# Fitting a helical minibinder to an Enterococcus WxL protein

A surface that mixes hydrophobic side chains, small polar groups and charges poses a chemical problem: a binder must cover the greasy parts while compensating the polar ones for the water they lose. Here that surface belongs to a WxL domain-containing protein from Enterococcus, and the binder is an 82-residue helical miniprotein.

Target sequence: MKKLMKVALLGITLLTVPSVTYAATYLSAFSLSLPGANTSVSTGLGQTKETSGANGQILVTVSKQKFDARQTDEQGNSGDWRRQISKGDTAGLPGNSNQLKGDKMKLTISSNWNATTDSKNGSWKSN

Starting binder sequence: NDDDSEEEEEEEMLMIAELVQDTLEMMVSVIAKLKGKDEERNEQVLAIFEKFQDEAVQGKYKTLKQAKKVVRAIKAEVAKLQ

Nothing here is measured in a lab: all structures and outcomes are computed predictions. Each variant is made from, and compared with, the best design so far, called the parent.

## Asp22→Asn

Binder Asp22, in helix 1, has no steady contact with the target. What happens when a neutral amide replaces its carboxylate?

Prediction: The variant scores above the starting design and becomes the parent. The binder shifts on the target, but Asn22 finds no steady partner either, so the contacts do not explain the gain.

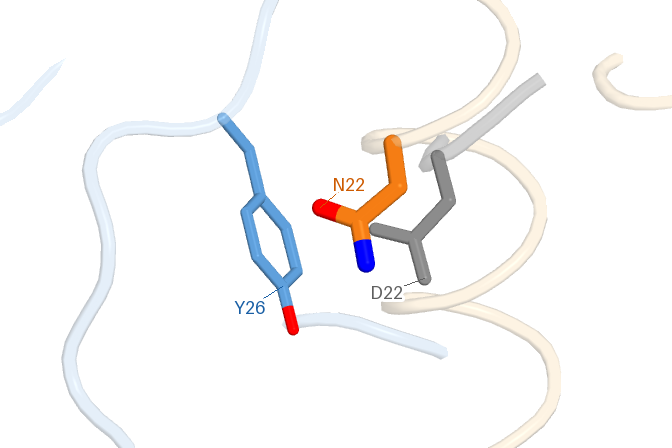
Asp22→Asn with target Tyr26, showing the old side chain in gray, the new one in orange and the target in blue. Here and below, any dashes link polar atoms that lie close in one sampled model; the description keeps to bonds found in a majority of the models.

## Leu46→Phe

Binder Leu46, in helix 2, rests against target Thr61, Lys87 and Gly88. How does an aromatic ring fare here?

Prediction: It comes out far behind the parent, and the binder cannot be placed with confidence. Phenylalanine is still hydrophobic, so its larger, rigid shape is the likely difficulty.

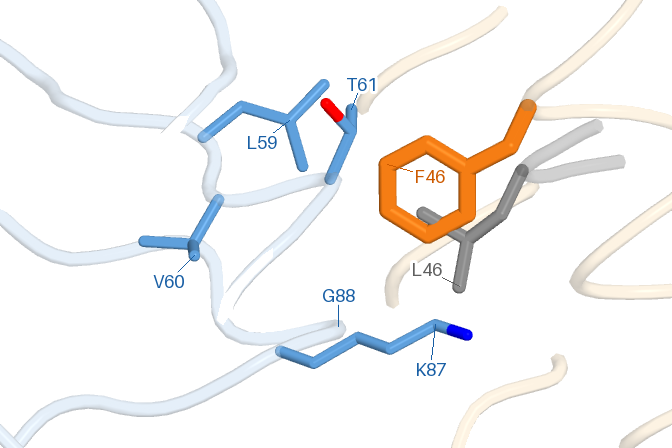
Leu46→Phe with target Leu59, Thr61, Lys87 and Gly88.

## Leu14→Tyr/Leu24→Glu

In binder helix 1, Leu14 has no lasting target contact, and Leu24 only grazes target Leu27. What follows when they become tyrosine and glutamate?

Prediction: The pair scores far below the parent, with no reliable binding arrangement. A charge beside target Leu27 may be costly, or the leucines may support the binder's own fold. Neither replacement can be blamed separately.

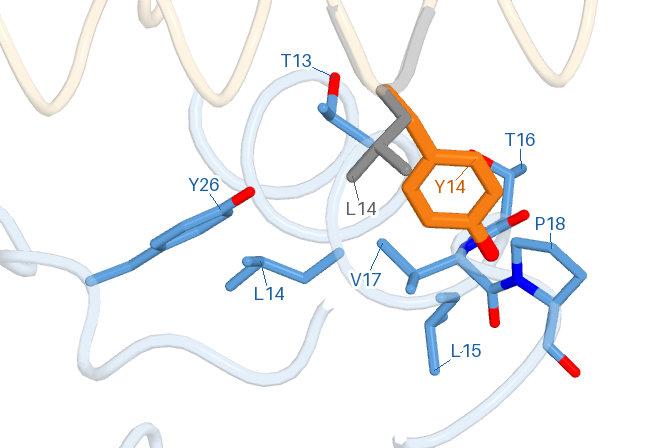
Leu14→Tyr, overlaid on the parent's pose, with target Thr13 through Pro18 and Tyr26.

## Glu43→Tyr

Binder Glu43, in helix 2, forms a salt bridge with target Lys87. What does tyrosine do in its place?

Prediction: The variant falls far behind, and its position on the target is uncertain. An aromatic ring can interact favorably with lysine, but here it apparently cannot stand in for a negative charge.

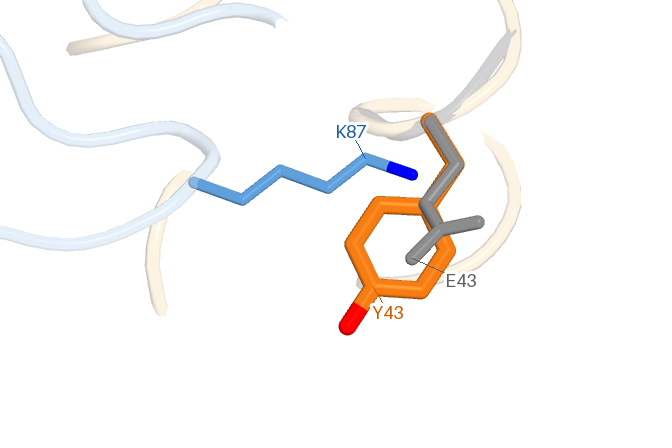
Glu43→Tyr, overlaid on the parent's pose, with target Lys87.

## Glu43→Val

The parent still pairs binder Glu43 with target Lys87. How does a small, branched valine compare?

Prediction: Valine scores far below glutamate and yields no dependable complex. It removes the charge and is also less suited to a helix; either could contribute.

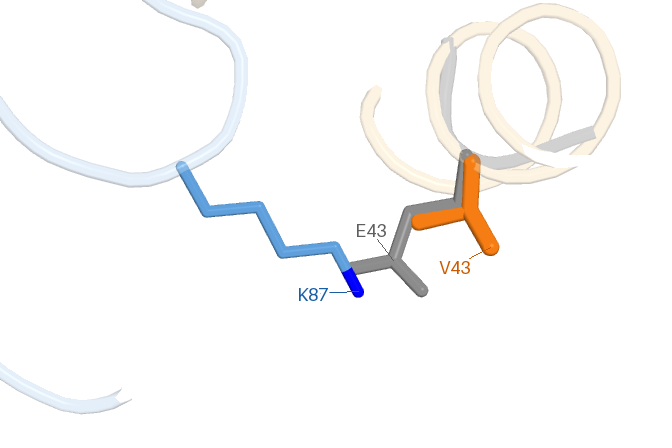
Glu43→Val, superimposed on the parent, with target Lys87.

## Glu43→Arg

Arginine is long, flexible and positively charged. What happens when it replaces binder Glu43, the salt-bridge partner of target Lys87?

Prediction: This variant comes out far behind too, without a convincing placement. Repulsion from the lysine is plausible, although the feature shared with tyrosine and valine is simply loss of the acid.

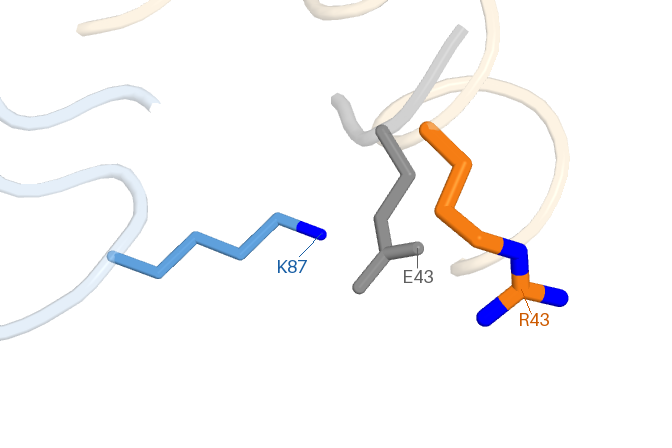
Glu43→Arg, superimposed on the parent, with target Lys87.

## Glu43→Asp/Glu50→Gln

In binder helix 2, Glu43 pairs with target Lys87, and Glu50 hydrogen-bonds to target Asn121. What comes of shortening the first and neutralizing the second?

Prediction: The variant comes out ahead, and both replacements enter the parent. In the shifted complex, Gln50 hydrogen-bonds to target Thr61, while Asp43 has no steady contact. A fixed salt bridge at 43 thus seems dispensable, though the retained charge may still attract the lysine from a distance. The new hydrogen bond may help, but the gain belongs to the pair.

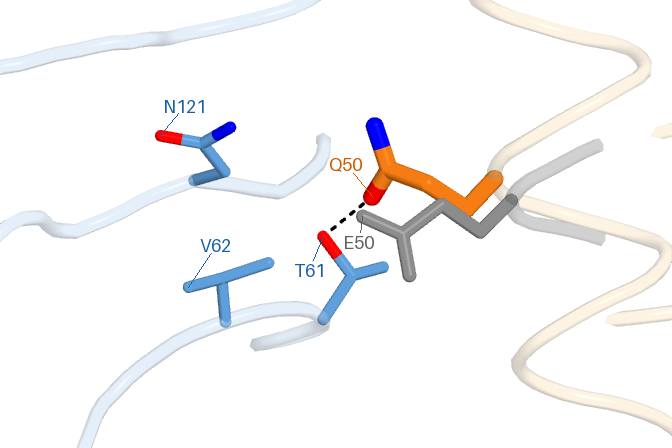
Glu50→Gln with target Thr61, Val62 and Asn121.

## Val28→Ile

Binder Val28, in helix 1, lightly brushes target Leu27, Gln57, Leu59 and Thr90. What difference does one more carbon make?

Prediction: The variant scores about level with the parent, which keeps valine. The binder moves and Ile28 settles against target Leu27 and Leu59, but this closer packing brings no evident benefit.

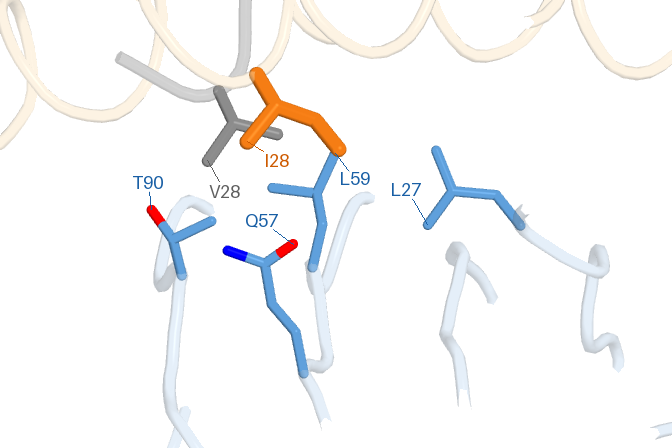
Val28→Ile with target Leu27, Gln57, Leu59 and Thr90.

## Gln21→Glu

Binder Gln21, in helix 1, lies against target Tyr26 and Leu27 and hydrogen-bonds to the latter's backbone. How does an acid of nearly identical shape fare?

Prediction: It scores far below the parent. The binder repositions, leaving Glu21 against target Thr25 and Tyr26 without the backbone bond. Glutamine can both donate and accept hydrogen bonds, whereas charged glutamate only accepts and is harder to strip of water, which may explain the loss.

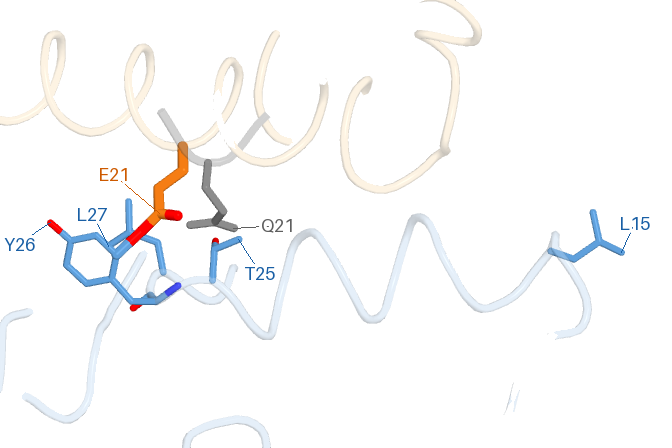
Gln21→Glu with target Thr25, Tyr26 and Leu27.

## Gln50→Tyr

Binder Gln50 hydrogen-bonds to target Thr61. What is the effect of tyrosine, which carries its hydrogen-bonding group on a ring?

Prediction: The variant lands far behind, with no trustworthy fit to the target. Both glutamate and glutamine find polar partners from this position, so tyrosine may be too bulky or hold its hydroxyl too far out.

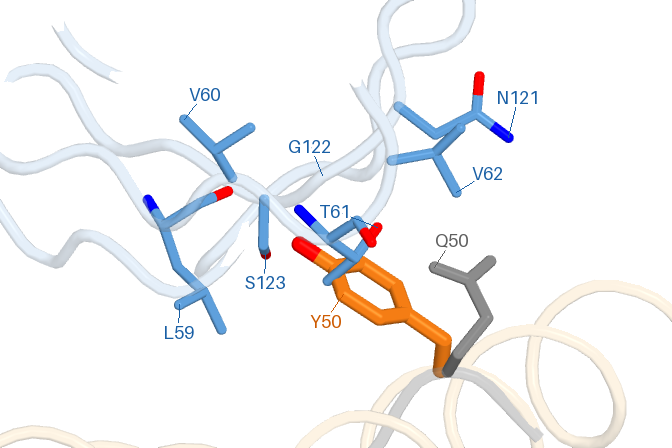
Gln50→Tyr, overlaid on the parent's pose, with target residues including Thr61, Asn121 and Ser123.

## Asn42→Gln

Binder Asn42, in helix 2, only just reaches target Gly88. What happens when its side chain grows by one methylene?

Prediction: The variant scores above the parent and takes its place. Gln42 sits against target Gly88 and hydrogen-bonds to its backbone, probably thanks to the added reach. As the binder adjusts, its Asp43 gains a salt bridge with target Lys87 and its Lys35 stops packing against target Gly88, so the benefit may not be purely local.

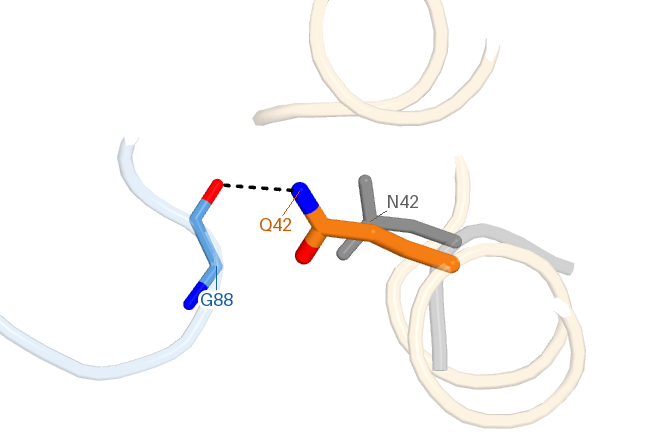
Asn42→Gln with target Gly88.

## Leu46→Tyr

In the new parent, binder Leu46 still nestles against target Thr61, Lys87 and Gly88. How does a ring bearing a hydroxyl compare?

Prediction: Tyrosine comes out far behind leucine, and no credible arrangement emerges. Together with the phenylalanine result, this suggests a space that suits a branched aliphatic side chain but cannot accommodate these rings.

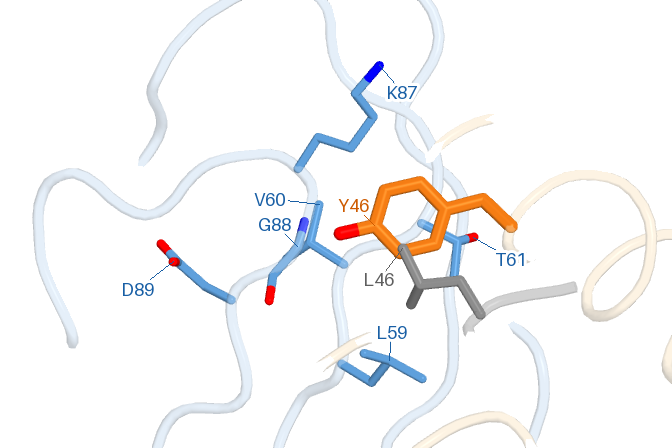
Leu46→Tyr with target Leu59, Thr61, Lys87, Gly88 and Asp89.

## Gln21→Met

Binder Gln21 contacts target Tyr26 and Leu27, with a hydrogen bond to the Leu27 backbone. What does a nonpolar chain of similar length do?

Prediction: The score drops far below the parent's. Met21 leans on target Ala23 and Tyr26 in an altered pose, and binder Gln53 loses its bond to the backbone of target Gly122. Glutamate and methionine both forfeit the bond to target Leu27, suggesting that the amide at 21 helps align the binder.

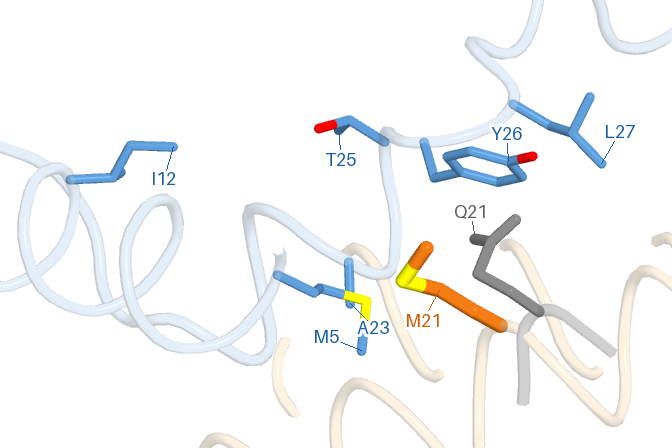
Gln21→Met with target Ala23, Tyr26 and Leu27.

## Glu6→Asp/Gln53→Ala

Binder Glu6, in helix 1, has no steady target partner. Gln53, in helix 2, touches target Ala29 and hydrogen-bonds to target Ser123 and the Gly122 backbone. What results from shortening them to aspartate and alanine?

Prediction: The pair finishes far behind the parent. With the binder shifted, its Asp6 forms a salt bridge with target Lys6, while Ala53 makes no lasting contact. Losing the glutamine's interactions is the likelier cause, though this variant does not isolate it.

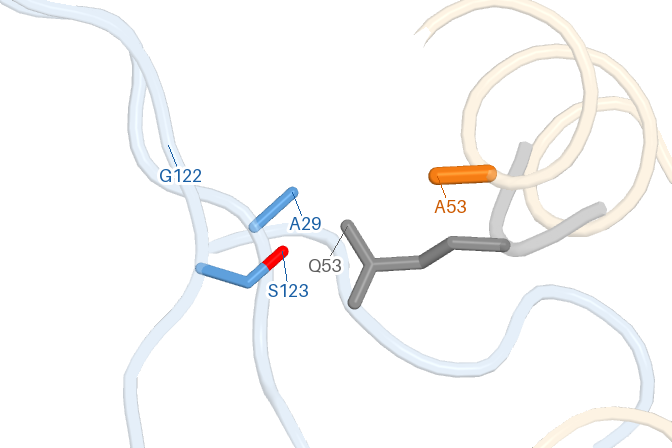
Gln53→Ala with target Ala29, Gly122 and Ser123.

## Gln53→His

Binder Gln53 meets target Ala29 and bonds to target Ser123 and the Gly122 backbone. How does histidine, another donor and acceptor, perform?

Prediction: It scores below the parent. His53 contacts target Leu27, Ser28 and Ala29 and keeps the Ser123 bond, but lacks the one to Gly122. The pose also changes, bringing binder Val28 against target Thr90. The added packing apparently does not make up for the missing backbone bond.

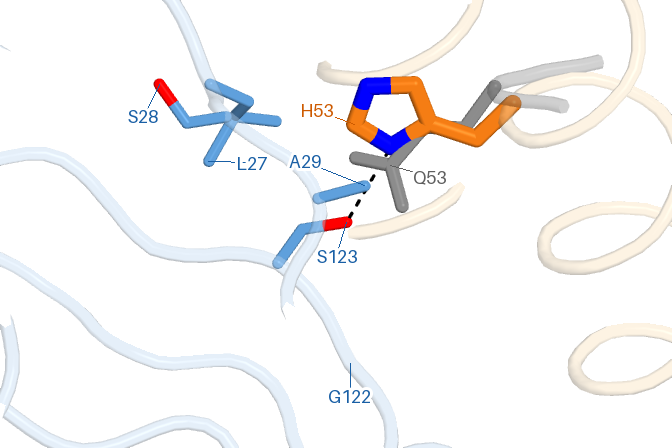
Gln53→His with target Leu27, Ser28, Ala29, Gly122 and Ser123.

## Lys35→Ile

Binder Lys35, in the loop between helices 1 and 2, forms a salt bridge with target Asp89. What happens with a hydrophobic isoleucine there?

Prediction: The variant comes out far behind, and its placement is unresolved. Loss of the charge pair is a likely reason, although a branched side chain could also disturb the loop. Lysine stays.

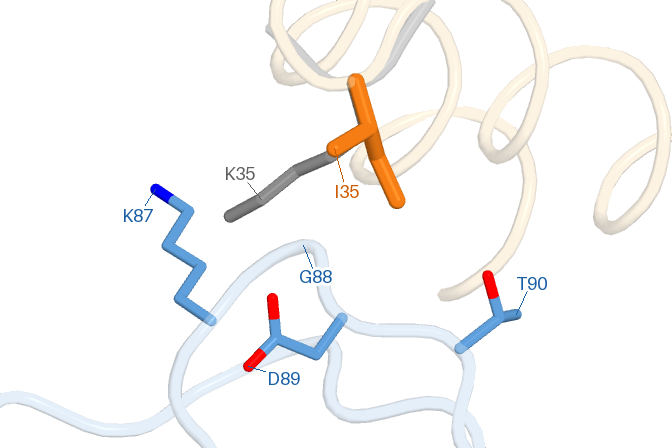
Lys35→Ile, superimposed on the parent, with target Lys87, Gly88, Asp89 and Thr90.

## The resulting design

The best design is Asp22→Asn/Asn42→Gln/Glu43→Asp/Glu50→Gln. It scores far above the start, and its interface is predicted with confidence.

Final binder sequence: NDDDSEEEEEEEMLMIAELVQNTLEMMVSVIAKLKGKDEERQDQVLAIFQKFQDEAVQGKYKTLKQAKKVVRAIKAEVAKLQ

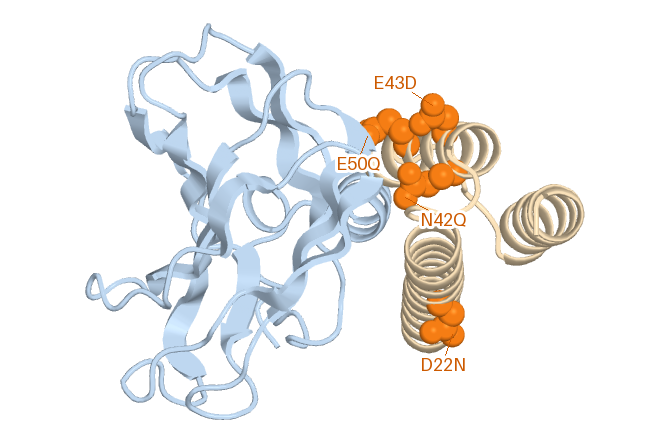
The whole final complex, with the target in pale blue, the binder in pale orange and side chains that differ from the start as orange spheres.

## What this target wants from a binder

The predictions favor glutamines that reach the target's backbone: binder Gln21 to target Leu27, Gln42 to target Gly88, and Gln53 to target Gly122, with a further bond to target Ser123. Binder Gln50 bonds to target Thr61, though its advantage is seen only together with Asp43.

For nonpolar packing, they favor leucine at binder position 46, against target Thr61, Lys87 and Gly88. Binder Ile31 and Phe49 cover target Leu59, and binder Met13 meets target Leu9, but no variant tests those positions.

They also favor complementary charges: an acid at binder 43 near target Lys87, and lysine at binder 35 opposite target Asp89. Binder Glu25, likewise untested, pairs with target Lys125.

The predictions argue against aromatic rings at binder positions 46 and 50, against removing the charge at 35 or 43, and against trading the amide at 21 or 53 for other contacts.